# Substitutions in a minibinder against an aldo/keto reductase

The target is an aldo/keto reductase from Pseudomonadota.

Target sequence: MADEILAEAGYRVEGIQNHYSLLYRSSEQAGILDYCHDHGISFFAYMVLEQGALTGKYSPENPLPHGSIRAKIYNGMLAQLRDLTEKLAAIGQSHGATASDVAIAWAIAKGTTPIVGITKSHHIDGLLRAKGIVLTSEEIAELETLADAANVNTRGVWEREM

Starting binder: GDALERFRFSDRDKGRGEFQVLESEMKEDDDHWRLSLIVSFNGKRFRMSFRLNKARKTVRIKVNFSGLDPEEILDLLRLFAELAADFLRSR

Predicted structure:
């Protein structure tokens, strides 16, 4: 594995950063999350909120602002995400938190370190709230089931164009 | 400051016939080497980077594995580690 190769060069893998969200779980399916956990390697989860699509702010009735790259990617899937974002919000209400906080808490529960913007204080507050949320195994299973049922494609823009 | 630096990987180090480094850039500061690559793997292109901490001797790997099967992701991770090791041996 990668850590063994780099250890022979005198270097340790501190962390792997990749796309990971309720809507994109390829690193988990590849066994990379388990490997990182077992070897003390941090997994830095990138795009946990799918550029806002998982915040509960957007819907077919209130889509992402027109003309943006993220609107092009996500507006067509918002109807498919409704059950998931409503469940995120409902779980958030029971914890005094937002849908975003729950999505981040889910990523933490999966053993990752979510990447959040560190230049704004309310992003730090959201991370602290998410760390305080302990999701039950039933809540995790419900979220993952609804995410799978959404049947959406959240591949990165660069990969779509290739 | 940081400088663009070219380096090359041998075909032997790739491990797979369809893996190729298309573009590479290295930036260096007092604490780190940062390698930015565009690679071709199984007919698809990926951006990836390594942040190599000189003092702690640690590597942070940033990739996007979208559009790959789980086995392909593991293979690509192995190939990335080989690229980083080759770079380190050249220093």
């Amino acid at each position: 594995m990668a850590d063994e190769i780099l250890a022979e060069a005198g270097y340790r893998v501190e962390g792997i950063q990749n796309h990971y969200s309720l809507l994109y779980r390829s690193s988990e399916q590849a066994g990379i999350l388990d490997y990182c956990h077992d070897h003390g390697i941090s997994f830095f989860a990138y795009m946990v909120l799918e550029q806002g699509a998982l915040t509960g702010k957007y819907s077919p009735e209130n889509p992402l602002p027109h003309g943006s790259i993220r609107a092009k990617i996500y507006n067509g899937m918002l109807a498919q995400l409704r059950d998931l974002t409503e469940k995120l919000a409902a779980i958030g209400q029971s914890h005094g938190a937002t849908a975003s906080d729950v999505a981040i808490a889910w990523a933490i529960a999966k053993g990752t370190t979510p990447i959040v913007g560190i230049t704004k204080s309310h992003h730090i507050d959201g991370l602290l709230r998410a760390k305080g949320i302990v999701l039950t195994s039933e809540e995790i299973a419900e979220l993952e089931t609804l995410a799978d049922a959404a049947n959406v494609n959240t591949r990165g823009v660069w990969e779509r164009e290739m | 400051g940081d400088a663009l630096e070219r380096f090359r990987f041998s075909d032997r180090d790739k491990g797979r016939g369809e893996f190729q480094v298309l573009e590479s850039e290295m930036k260096e500061d007092d604490d780190h080497w940062r390698l930015s690559l565009i690679v071709s793997f199984n007919g698809k292109r990926f951006r990836m980077s390594f942040r190599l901490n000189k003092a702690r001797k640690t590597v942070r790997i940033k990739v996007n594995f979208s559009g790959l099967d789980p086995e392909e992701i593991l293979d690509l991770l192995r190939l990335f580690a080989e690229l980083a090791a080759d770079f380190l041996r050249s220093r």

All structures and outcomes here are computed rather than measured, and real binding may differ.

1. The first mutant combines I61L and L74T. Binder Ile61, in strand 4, pairs its backbone with target Gly15 and Gln17, while Leu74, in helix 2, grazes target Ala30 and Ile32. Predicted affinity rises, and this becomes the working design. The binder shifts: Leu61 keeps the pairing and packs against target Ile16, and Thr74 hydrogen-bonds to target Tyr35. Either contact could contribute.

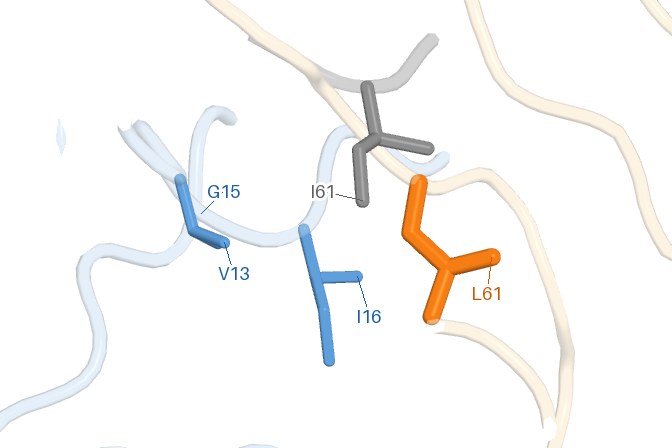
I61L beside target Val13, Gly15 and Ile16, with the old side chain gray, the new one orange and target residues blue. Only one of the repeated predictions is pictured each time, with dashes for its possible hydrogen bonds; the text counts only contacts that most of the models share.

2. K57R changes a strand 4 lysine that rests on target Tyr11 and pairs its backbone with target Arg12. The calculation shows no real preference, so lysine stays. Arginine keeps both contacts and hydrogen-bonds to the target backbone at Ala9 and Gly10, bonds that may merely replace those to water.

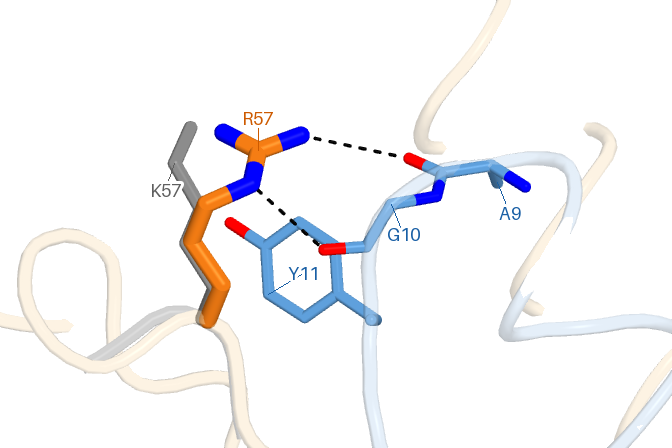
K57R with target Ala9, Gly10 and Tyr11.

3. L77M and E82R alter helix 2, where leucine touches target Tyr35 and glutamate touches target Ile5. The pair is predicted to be harmless but no improvement, and is not kept. Met77 also reaches target Ile16 and Arg82 still meets Ile5, but binder Thr58 and Thr74 lose hydrogen bonds, perhaps offsetting the added packing.

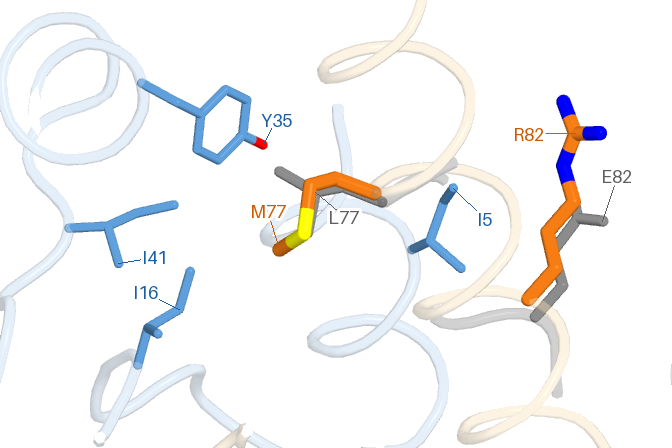
L77M and E82R with target Ile5, Ile16, Tyr35 and Ile41.

4. Next come R60H and E82L. Binder Arg60, in strand 4, forms a salt bridge with target Glu14, hydrogen-bonds to Gln17 and lies against Phe44; binder Glu82 touches target Ile5. The mutant ranks lower. The pose shifts, and His60 packs against target Gly15 and Phe44 without arginine's polar bonds, while Leu82 retains Ile5. Losing the long, charged side chain is the likelier cause.

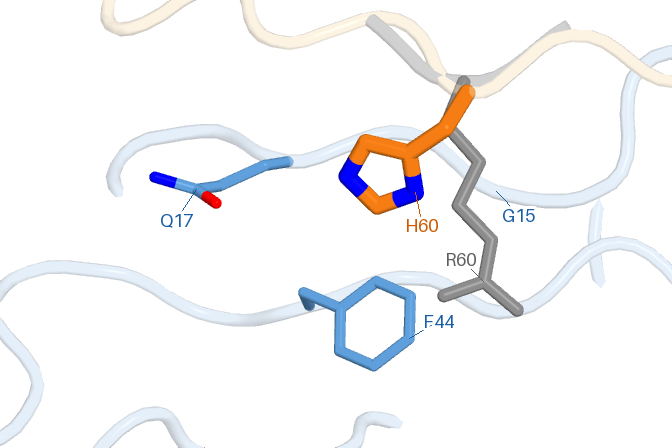
R60H with target Gly15, Gln17 and Phe44, the old binder laid onto the new pose.

5. W33R replaces a strand 2 tryptophan that only brushes target Tyr11, and T58Y a strand 4 threonine hydrogen-bonded to target Glu14. Predicted affinity falls sharply. Arg33 finds no stable partner, and Tyr58 lies against target Arg12 and Glu14 without the hydrogen bond. These small changes hardly explain so large a drop; the tryptophan may support the binder's own fold.

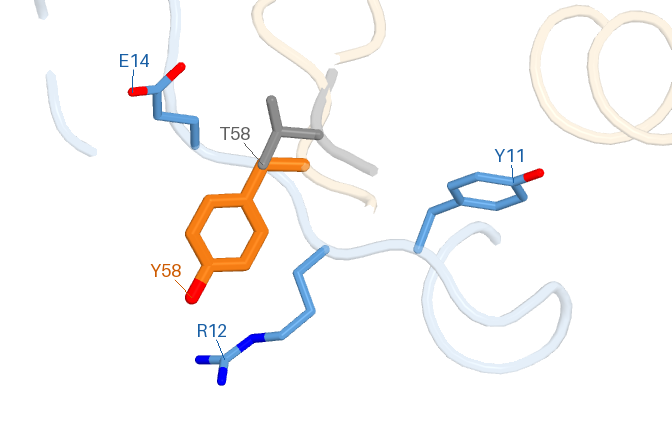
T58Y with target Tyr11, Arg12 and Glu14.

6. K62R is paired with E82D. The lysine, in strand 4, hydrogen-bonds to target Tyr46 and packs against it and Trp158; the glutamate touches target Ile5. Predicted binding is essentially unchanged, and neither substitution is kept. Arg62 holds only Trp158 and Asp82 stays on Ile5, suggesting that the bond to Tyr46 is dispensable.

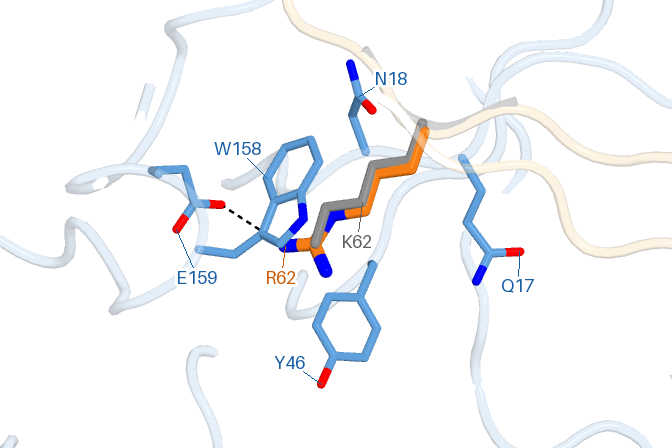
K62R with target Gln17, Asn18, Tyr46, Trp158 and Glu159.

7. A81L enlarges a helix 2 residue facing target Ala2, Ile5 and Leu6. The mutant ranks about level, and alanine stays. Leucine exchanges Ile5 for target Val13, so this nonpolar patch seems to accept extra bulk without rewarding it.

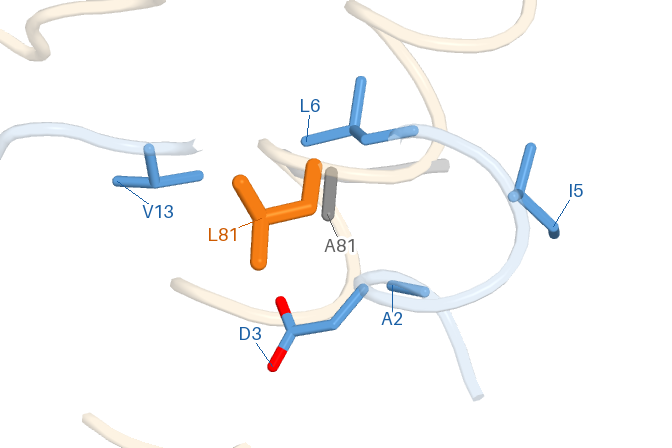
A81L with target Ala2, Asp3, Ile5, Leu6 and Val13.

8. V59F is combined with E82D. Binder Val59, in strand 4, packs against target Leu6 and Tyr11 and pairs its backbone with Arg12 and Glu14; binder Glu82 touches target Ile5. The combination is disfavored by the calculation. Phe59 keeps the pairing but trades Tyr11 for target Val13, and Asp82 retains Ile5. Since mutant 6 tolerates E82D, the ring is the likelier problem.

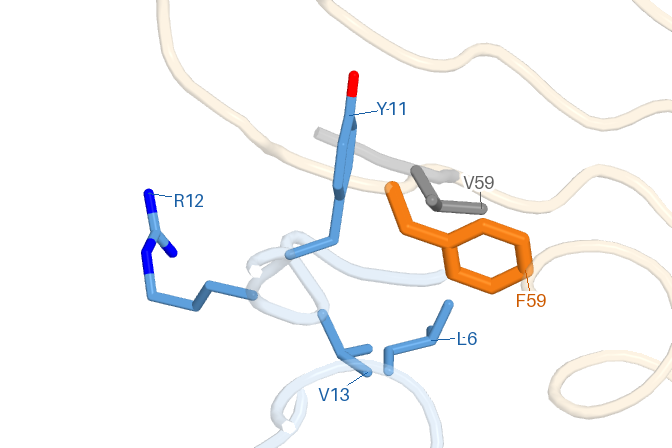
V59F with target Leu6, Tyr11, Arg12 and Val13.

9. K57R returns, now with I73G. Binder Lys57 lies on target Tyr11, and Ile73, in helix 2, on target Tyr35. The pair is predicted to strengthen binding and becomes the working design. Arg57 hydrogen-bonds to the backbone of target Gly10, while Gly73 only skims target Ala30 and Ile32. Binder Phe65 gains target Ala30, and binder Ile38 and Arg45 gain target Met162. K57R alone makes no difference, so the benefit probably involves the glycine, which may let neighbors settle closer.

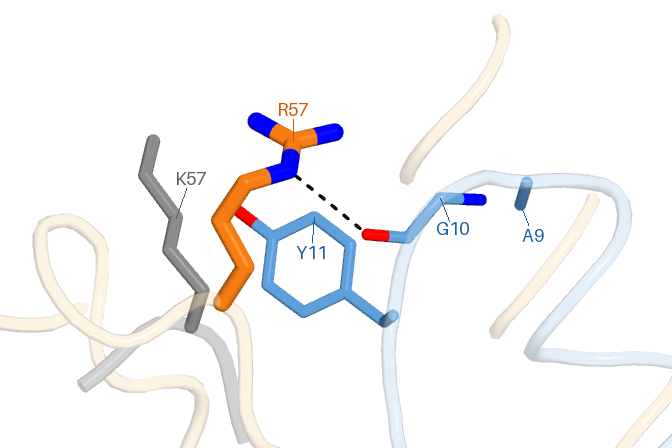
K57R with target Ala9, Gly10 and Tyr11.

10. R60K replaces the arginine that engages target Glu14, Gln17 and Phe44, and P70I a helix 2 proline against target Ala30 and Gly31. Predicted affinity falls. Lys60 preserves the salt bridge and hydrogen bond but loses Phe44, and Ile70 loses Ala30. Charge alone may not suffice at position 60, or the helix may need its rigid proline.

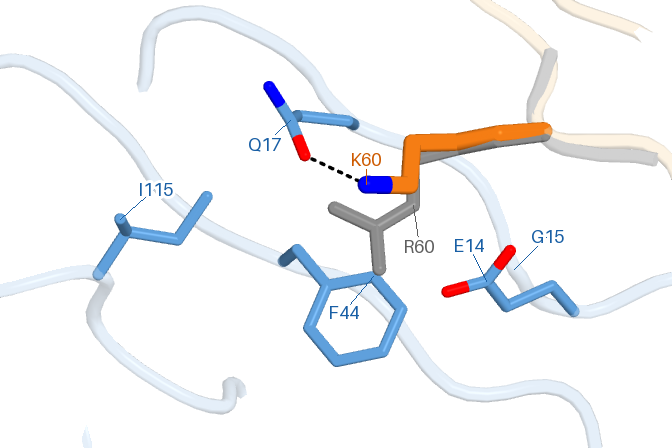
R60K with target Glu14, Gly15, Gln17, Phe44 and Ile115.

11. N64D puts a charge on a loop residue that touches target Glu159. The calculation is indifferent, and asparagine remains. Asp64 forms a salt bridge with target Arg155 and contacts Trp158 and Met162. The cost of stripping water from the charges may cancel the gain.

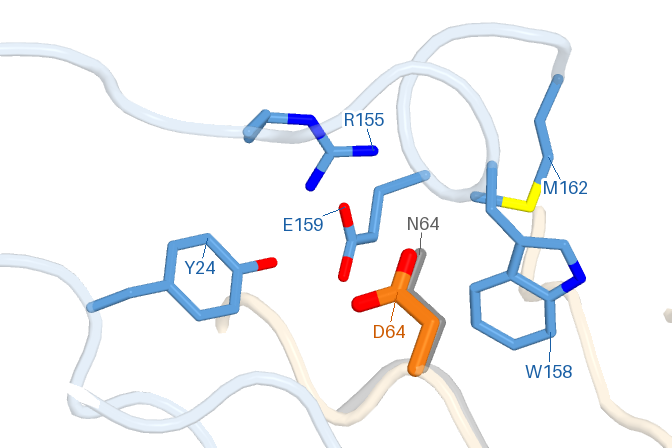
N64D with target Tyr24, Arg155, Trp158, Glu159 and Met162.

12. L61F replaces the leucine that pairs with the target's strand and packs against Ile16. Predicted affinity holds steady, so leucine is retained. The ring keeps these contacts and extends to target Leu6 and Val13; the site apparently has room for it but no need.

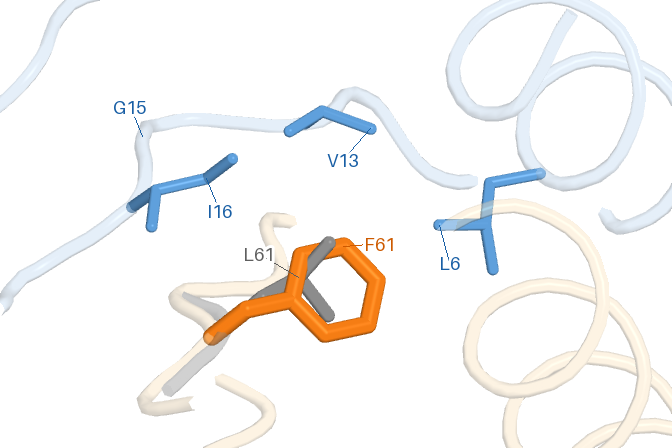
L61F with target Leu6, Val13, Gly15 and Ile16.

13. K62Q and N64W change the lysine against target Tyr46 and Trp158 and the asparagine against target Glu159. Together they are predicted to be harmful. Gln62 touches only target Gln17, while Trp64 takes over the bond to Tyr46 and packs against Trp158 and Glu159. Binder Ile38, Arg45 and Arg47 all lose target Met162, suggesting that the added bulk or lost charge unsettles this loop of the target.

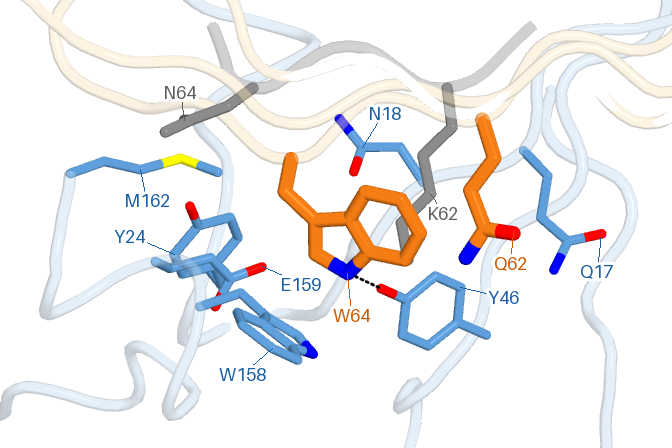
N64W and K62Q with target Gln17, Asn18, Tyr24, Tyr46, Trp158, Glu159 and Met162.

14. L61N and R78M replace the leucine on target Ile16 and a helix 2 arginine on target Met1. The mutant is predicted to weaken binding. Asn61 preserves the backbone pairing and the Ile16 contact, and Met78 adds target Ala2. A polar amide in nonpolar surroundings is a plausible cause, although neither substitution is tested alone.

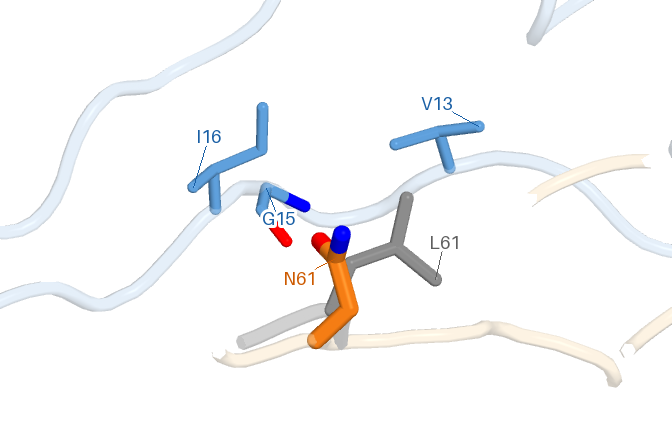
L61N with target Val13, Gly15 and Ile16.

15. F46K changes a strand 3 phenylalanine that scarcely reaches target Met162. The substitution is favored by the calculation and joins the working design. Lys46 has no persistent target contact, although binder Thr58, Asn64 and Phe65 gain target Arg12, Trp158 and Ser27, respectively. Those contacts also appear in unimproved mutants and explain little. Attraction to the acidic loop around target Glu161 is one possibility.

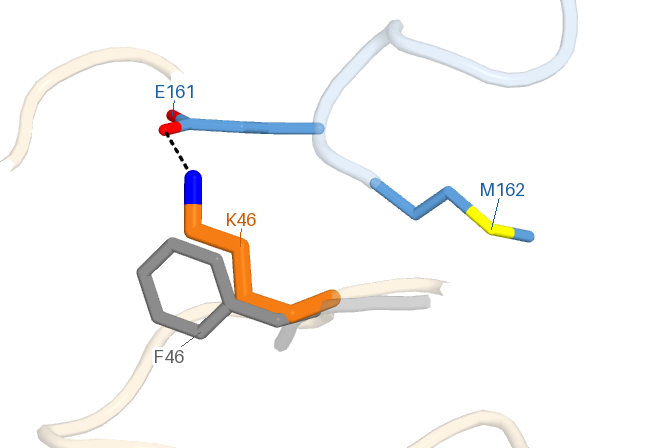
F46K with target Glu161 and Met162.

16. V59F is tried with E82R. The valine packs against target Tyr11 and the glutamate against target Ile5. This mutant ranks lower than the working design. Phe59 keeps its backbone pairing but moves from Tyr11 to target Leu6, and Arg82 loses steady contact. The echo of mutant 8 suggests that the ring fits poorly here.

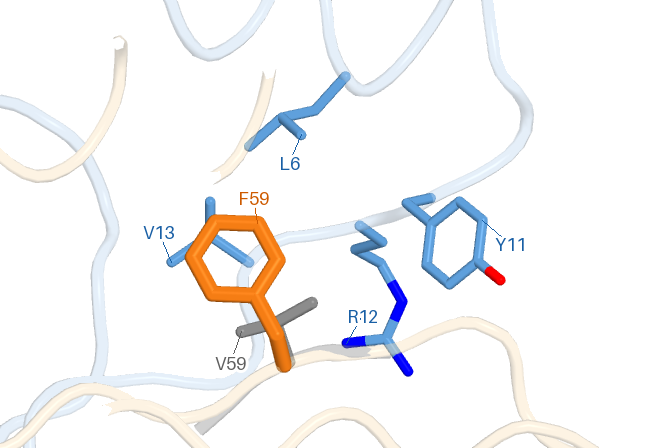
V59F with target Leu6, Tyr11, Arg12 and Val13.

The best design is mutant 15, which carries F46K, K57R, I61L, I73G and L74T. Its predicted binding is far better than that of the starting binder, and its interface is modelled with confidence.

Final binder: GDALERFRFSDRDKGRGEFQVLESEMKEDDDHWRLSLIVSFNGKRKRMSFRLNKARRTVRLKVNFSGLDPEEGTDLLRLFAELAADFLRSR

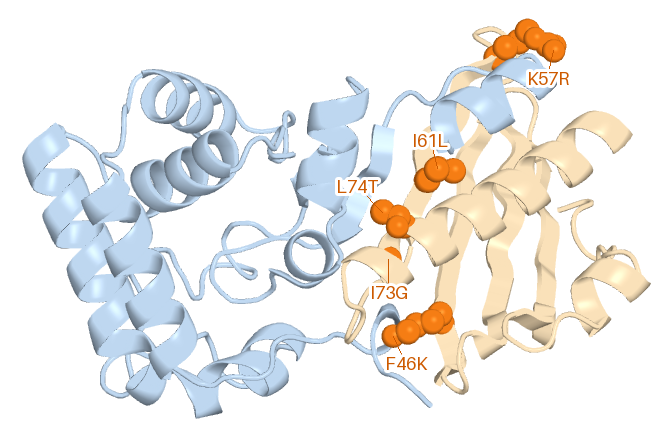
The final complex, with the target pale blue, the binder pale orange and side chains that differ from the start as orange spheres.

The predictions favor a binder whose strand 4 pairs, through positions 57, 59 and 61, with the target backbone from Arg12 to Gln17. Along it, they favor compact valine at 59 against target Tyr11, arginine at 60 spanning target Glu14, Gln17 and Phe44, and nonpolar leucine or phenylalanine at 61 against target Ile16. Lysine or arginine suits position 62, beside target Trp158.

Binder Phe65 and helix 2 cover the target's helices, with Pro70 against Ala30 and Gly31, and Thr74 and Leu77 against Tyr35. Glycine is favored at 73 alongside Arg57, and lysine over phenylalanine at 46, though neither makes a substantial contact.

The calculations argue against a ring at 59, histidine or lysine at 60, asparagine at 61, Gln62 with Trp64, and above all Arg33 with Tyr58. Each of these warnings rests on paired substitutions. Extra contacts alone, as at 57, 64 and 81, bring no predicted gain.